Designing a minibinder for a sigma-70 region 4 protein

Our target is a Chloroflexota protein containing an RNA polymerase sigma-70 region 4 domain. The site is mostly helical, with some neighbouring loops, and mixes greasy side chains with polar and charged ones.

Here is the target: MPNISDNTLHQLDALNNWLGAVYGEGTAFGTLLLDAGFSEAEIEQIKRQHLSEFLQAVIDLMAGYTDLSNEWRNRLMVQHYGLIDGKPVALHAIGDSVGVNEHRIRQLVKKRLDLYRDPKRQAKFQYDFAAIGRRLLDNESSSQG

And here is the starting binder, 68 residues long: MTEEDKKLTDEELIKKFLKQLKEGIKQYKEVAKKMSDGEDKRLHKYLFKAEIKYKIKRLINFIKKRNQ

In silico complex, binder last:
């Protein structure tokens, strides 16, 4: 039986939604890796055996693209999509929690998404995304530390 | 959790986490001090608290799993 938790499956859904928002409808975990030269067998292996580790590394990668003064804006986007825990938070719910208009929350998230939609950042992210997958497959064949 | 983190004892992990938390609070305060917008301040605080809660949960879960 698979060891993939419901939380991890929801995180994968969250990632796929975010990738669709950044790269365009139809882009997902698997299609992005296919475009980067992974075989379907390799993608399935990552999904079956390394999904939780992969998703955590992607979140860490996204944090590395954010400077200190904008880190909270990245955290807003990440929370809305539910990338960390698989539990998206609606824009109105975030706004209600802090007494901020939903429109303001939407604008902040949109501005953050637009930064990732820059073609150079898309290319860099895809390269780093693929590097995570390649690393996890290579570590499968070596000693675990 | 990095591969190097996995080699640390529970006590070393907790000490490292507390050091990172202290630095994180310092950085939070530096950003907050420069903010002039009240709505941004409330969002910044809310999001920082959520991040800390998540990091604590992740640390606790790692330690529990490792000590099973």
């Amino acid at each position: 039986m698979p060891n993939i938790s419901d939380n991890t499956l929801h995180q994968l859904d969250a990632l796929n939604n975010w990738l669709g928002a950044v790269y365009g409808e139809g882009t997902a975990f698997g299609t992005l890796l296919l475009d980067a030269g992974f075989s379907e067998a390799e993608i399935e292996q990552i999904k079956r055996q390394h999904l939780s580790e992969f998703l955590q590394a992607v979140i860490d990668l996204m944090a590395g693209y954010t400077d200190l003064s904008n880190e909270w804006r990245n955290r807003l986007m990440v929370q809305h999509y539910g990338l960390i825990d698989g539990k998206p938070v609606a824009l109105h719910a975030i706004g209600d929690s802090v007494g901020v208009n939903e429109h303001r929350i939407r604008q902040l998230v949109k501005k953050r998404l637009d930064l990732y939609r820059d073609p150079k950042r898309q290319a860099k992210f895809q390269y780093d995304f693929a590097a995570i997958g390649r690393r996890l497959l290579d570590n499968e064949s070596s000693s675990q530390g | 959790m990095t591969e190097e983190d996995k080699k640390l004892t529970d006590e070393e992990l907790i000490k490292k986490f507390l050091k990172q938390l202290k630095e994180g609070i310092k950085q939070y305060k530096e950003v907050a001090k420069k903010m002039s917008d009240g709505e941004d301040k409330r969002l910044h605080k809310y999001l920082f608290k959520a991040e800390i809660k998540y990091k604590i949960k992740r640390l606790i879960n790692f330690i529990k799993k490792r000590n099973q």

The binder's third helix lies across the target's Trp72, Arg75, Leu76, Gln79 and the stretch from Ser97 to Val100, while its second helix meets the target's Leu68. Every structure and outcome here is computed, and none has been confirmed by experiment. Each trial edits the running best and is compared with it.

We begin with L43A/Y54D, which our model suggests greatly hinders recognition of the target. The binder's Leu43 nestles among the target's Trp72, Val98, Val100 and Ile105, and its Tyr54 leans on the target's Ile84. The variant has no reliable docked position. Both edits remove hydrophobic surface, so either could be responsible.

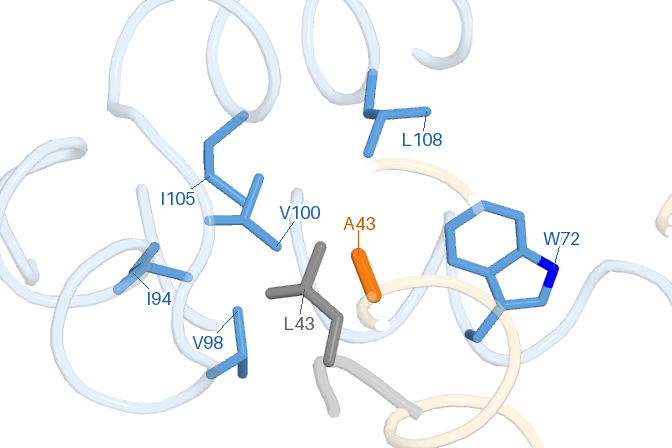
L43A beside the target's Trp72, Val98, Val100 and Ile105, with the old side chain gray, the new one orange and target residues blue. These views use one predicted model apiece and draw its polar contacts as dashes; the text follows the consensus of the predictions, so the two can differ.

Next comes E3H/L47W, probably a far worse binder. Position 3 makes no lasting contact either way. The binder's Leu47 lies against the target's Trp72, Arg75 and Leu76, whereas tryptophan trades Leu76 for Glu71, and several nearby contacts slip. The ring may be too bulky here.

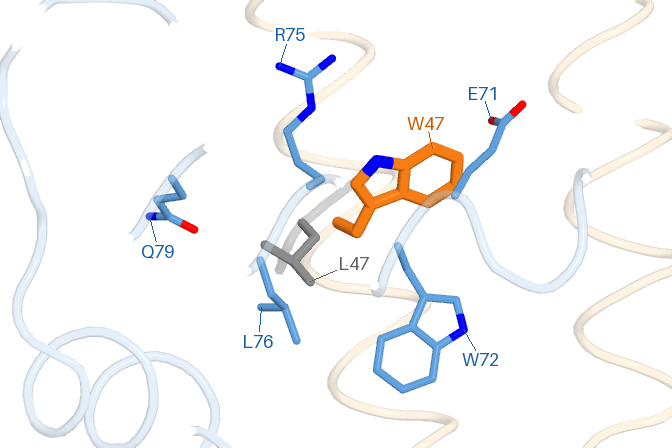
L47W with the target's Glu71, Trp72, Arg75 and Leu76.

For the Y46F variant, we'd expect binding to be much weaker than the running best's. The binder's Tyr46 hydrogen-bonds to the target's Gln79 and also rests on Ser97 and Val98. Phenylalanine keeps only Val98. Since the hydroxyl is all that differs, it plausibly helps seat the ring on this partly polar surface.

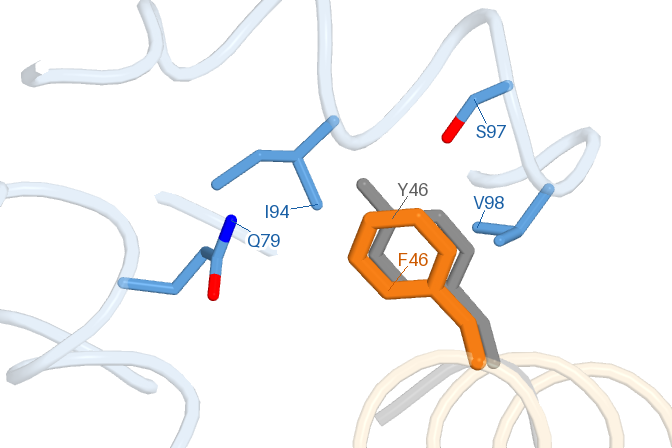
Y46F with the target's Gln79, Ser97 and Val98.

Our model suggests that Q27I/D37P/L47K severely impairs recognition, and it cannot place the binder with confidence. The binder's Gln27 had touched the target's Leu68, while Asp37 sits in a loop without a steady partner. Lysine at 47 would bring positive charge beside the target's Arg75, a likely problem, though the other edits may contribute.

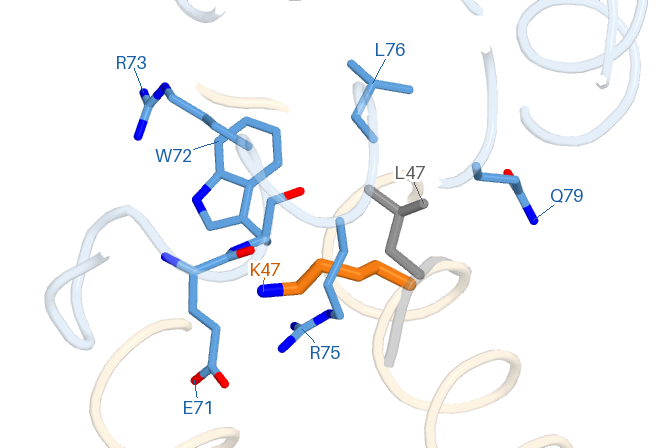
L47K, laid onto the earlier design's pose, near the target's Trp72, Arg75 and Leu76.

R42F is probably a much poorer binder. The binder's Arg42 hydrogen-bonds to the backbone of the target's Val98 and Gly99. Phenylalanine has no donor to offer, and no dependable complex emerges, which suggests that those bonds help anchor the helix.

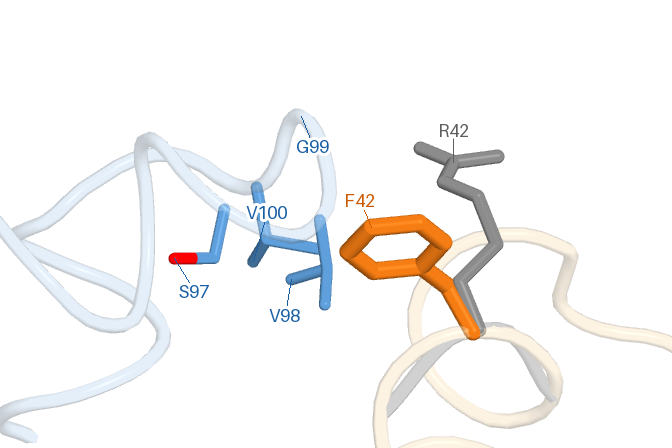
R42F, laid onto the earlier design's pose, beside the target's Val98 and Gly99.

With Y46R, we'd expect binding to fall far below the running best's. The arrangement of the two proteins becomes uncertain. Arginine can donate hydrogen bonds, but this flexible, charged chain is apparently no substitute for a tyrosine ring against the target's Gln79, Ser97 and Val98.

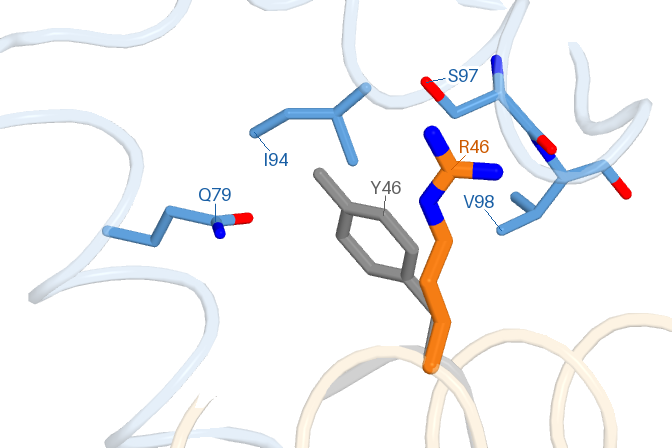
Y46R, laid onto the earlier design's pose, with the target's Gln79, Ser97 and Val98.

Our model suggests that H44I hinders recognition. Histidine and isoleucine both touch the target's Trp72, so the contacts don't explain the drop. Perhaps a flat ring suits that tryptophan better than a branched chain does.

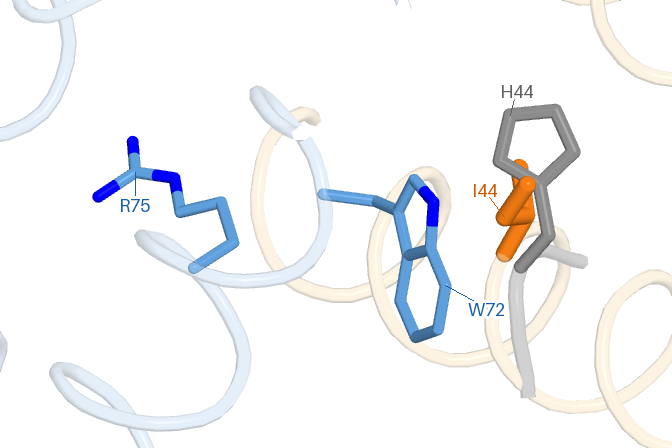
H44I next to the target's Trp72.

The pair Q27V/V31Q probably makes a worse binder. On the binder's second helix, Val27 loses the target's Leu68, and Gln31 only grazes it, where Val31 had met both Leu68 and Ser69. A new hydrogen bond from the binder's Tyr54 to the target's Asp60 seems not to make up for uncovering the leucine.

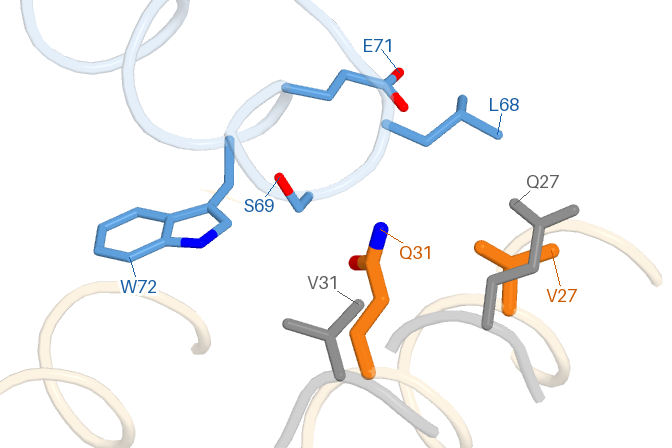
Q27V/V31Q with the target's Leu68 and Ser69.

For L43K, we'd expect much weaker binding than the running best's. No convincing complex forms, and this time position 43 changes alone. Burying a charge among the target's Trp72, Val98, Val100 and Ile105, where leucine sat, is presumably too costly.

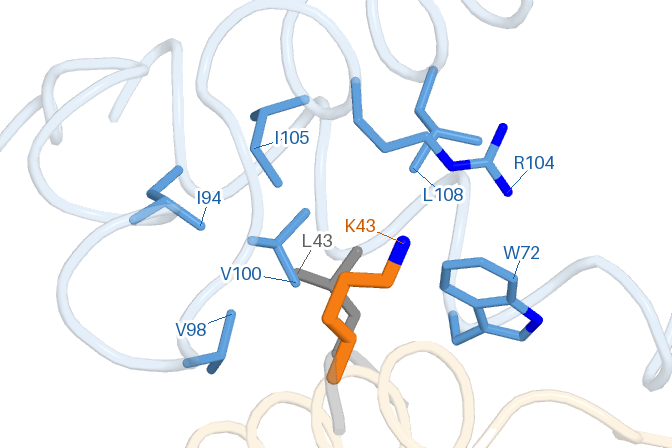
L43K, laid onto the earlier design's pose, among the target's Trp72, Val98, Val100 and Ile105.

Our model suggests that R42K/L47F/K55R weakens recognition. The binder's Lys42 keeps the backbone bond to the target's Gly99 but loses the one to Val98. Phe47 retains leucine's partners and adds the target's Gln79 and Ile94, while position 55 stays uninvolved. Meanwhile the binder's Gln27 and Met35 let go of the target's Leu68 and Trp72, and Tyr46 loses its hydrogen bond. Extra contact in one place may cost fit elsewhere.

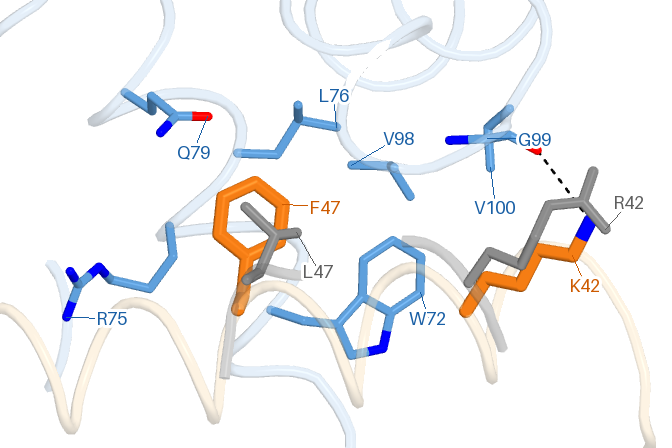
R42K/L47F with the target's Trp72, Arg75, Leu76, Gln79, Val98 and Gly99.

Now Q27R, probably a better binder. Arginine lies against the target's Leu68 just as glutamine did, so the contacts alone give no reason. Its longer chain may cover the leucine better, and its charge may suit the nearby Glu71 of the target. We carry Q27R forward.

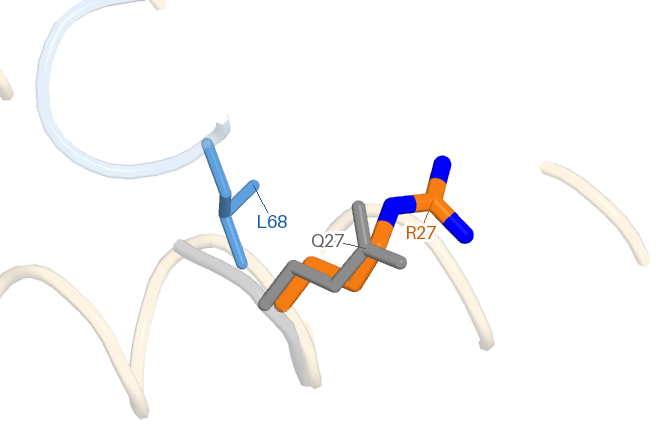
Q27R beside the target's Leu68.

For L43D/L47G, we'd expect binding to be far weaker than the running best's. The binder finds no trustworthy position. Aspartate puts a charge into the greasy pocket beside the target's Trp72, and glycine removes the side chain that covered Arg75 and Leu76 while probably loosening the helix. Either could suffice.

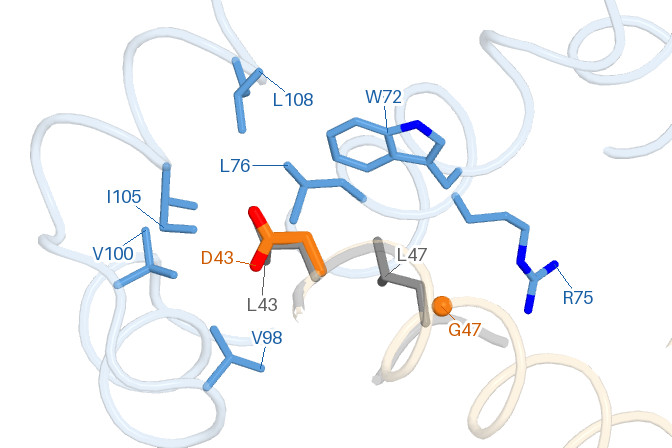
L43D/L47G, laid onto the earlier design's pose, with the target's Trp72, Arg75, Leu76 and Val98.

Our model suggests that E30I/K49E enhances recognition. The binder's Glu30 had no steady partner, but Ile30 reaches the target's Leu68, and position 49 stays out of contact. Added hydrophobic cover is an appealing explanation, though the edits aren't separated. The binder's Tyr54 also gains the target's Asp85 and a backbone bond to Ile84. Notice that Tyr46 loses its hydrogen bond to the target's Gln79, so that bond appears dispensable here. Both edits join the running best.

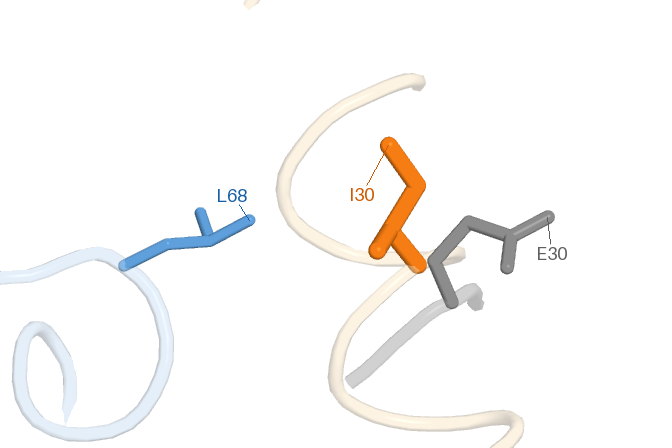
E30I beside the target's Leu68.

R27W is probably a much worse binder. In the running best, the binder's Arg27 both touches the target's Leu68 and forms a salt bridge with Glu71. Tryptophan keeps the leucine contact but cannot pair charges, and the binder's Val31 slides from Leu68 to Ser69. Lost charge and added bulk may both matter, and the return of Tyr46's hydrogen bond doesn't compensate.

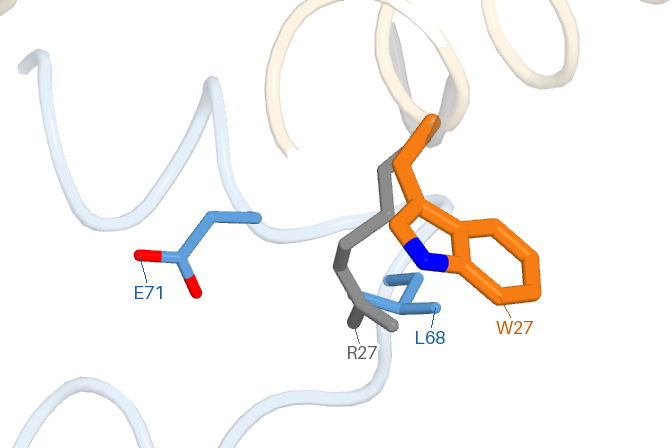
R27W with the target's Leu68 and Glu71.

For L43M/A50T/K65R, we'd expect binding to be stronger than the running best's. The binder's Met43 keeps the target's Trp72, Val98 and Ile105 and adds Leu76 and Val100, as a flexible hydrophobic chain might in an irregular pocket. Thr50 rests against the target's Gln79, which alanine only brushed, and position 65 stays clear. Gln79 also exchanges its packing with the binder's Tyr46 and Leu47 for a hydrogen bond to the Leu47 backbone. We can't divide the credit, and all three edits are kept.

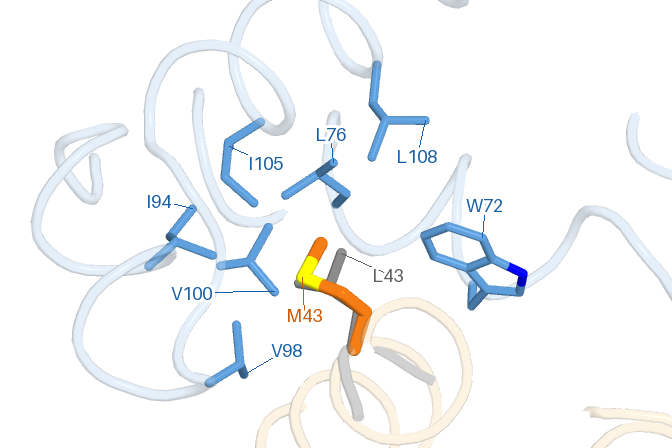
L43M among the target's Trp72, Leu76, Val98, Val100 and Ile105.

Our model suggests that R42Y/E51R badly disrupts recognition, leaving the docking unresolved. The binder gives up the arginine that held the target's backbone at Val98 and Gly99. It also gives up Glu51, which formed a salt bridge with the target's Arg75, for a residue that would likely repel it.

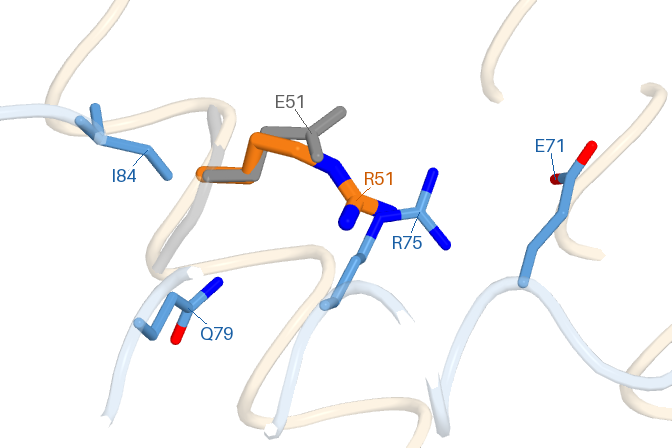
E51R, laid onto the earlier design's pose, near the target's Arg75.

E39F/R42K probably gives a far weaker binder. The binder's Glu39 touched the target's Val100, and phenylalanine extends that to Arg104 and Leu108. But Lys42 makes neither backbone bond and only skims the target's Val98. The binder's Asp40 loses its salt bridge to the target's Arg104, and Ile30 and Met35 disengage. The added packing seems a poor trade for these anchors.

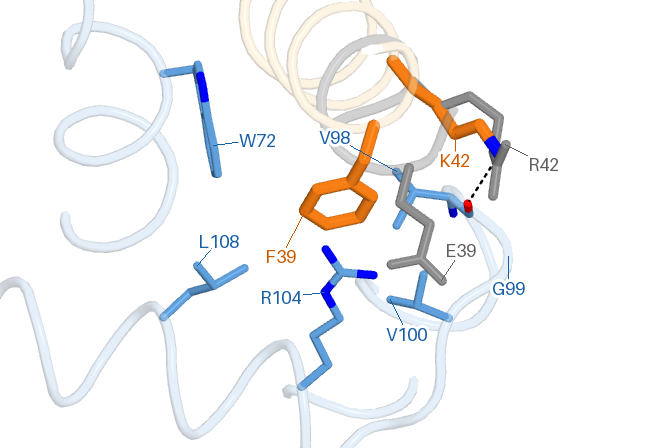
E39F/R42K with the target's Val98, Gly99, Val100, Arg104 and Leu108.

For R27K/I30A/L47Y, we'd expect binding to be much weaker than the running best's. The binder's Tyr47 keeps leucine's neighbours and hydrogen-bonds to the target's Gln79, but Lys27 and Ala30 abandon the target's Leu68, and the bridge to Glu71 goes too. The whole binder shifts, parting its Met35 from Trp72 and its Asp40 from Arg104. The shorter side chains, the larger ring or both could be the cause.

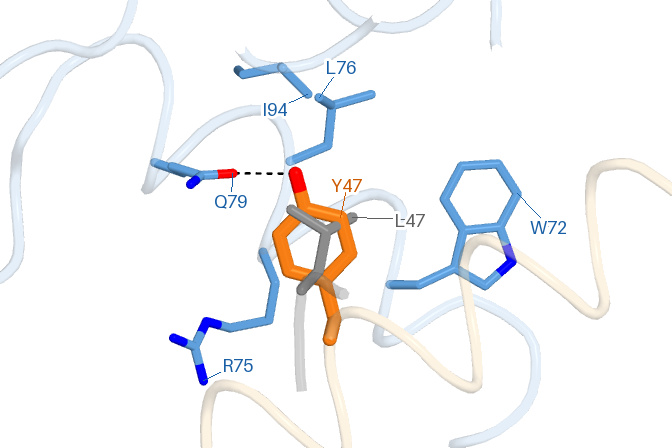
L47Y with the target's Trp72, Arg75, Leu76 and Gln79.

The best design overall therefore carries Q27R/E30I/L43M/K49E/A50T/K65R. It is predicted to bind far better than the start, and its modelled interface is confident.

Here is its sequence: MTEEDKKLTDEELIKKFLKQLKEGIKRYKIVAKKMSDGEDKRMHKYLFETEIKYKIKRLINFIKRRNQ

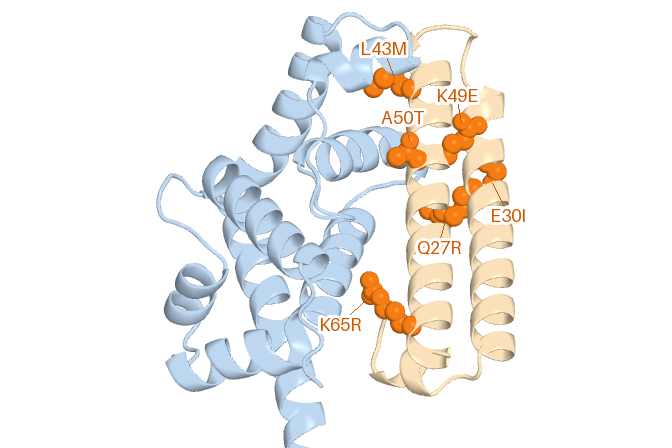
The final complex, with the target pale blue, the binder pale orange and side chains that differ from the start as orange spheres.

So what does this target want? At the centre, the predictions favor a hydrophobic chain at binder position 43, methionine or leucine, in the pocket beside the target's Trp72. They favor leucine at 47 and histidine at 44 against that same tryptophan. Around this core, they favor Arg42 for the target's backbone at Val98 and Gly99, and Tyr46 over Ser97 and Val98. At the target's Leu68, they favor Arg27, which can also pair with Glu71, supported by hydrophobic residues at 30 and 31. The best design also sets Thr50 against the target's Gln79, Asp40 against Arg104 and Glu51 against Arg75, though none was tested alone.

The predictions argue against charged or tiny residues at 43 and 47, against replacing Arg42 or Tyr46 even with close relatives, and against tryptophan at 27. Every variant with an aromatic ring at 47 also fares worse, although always alongside other edits. Above all, they favor added contact that leaves the existing anchors in place.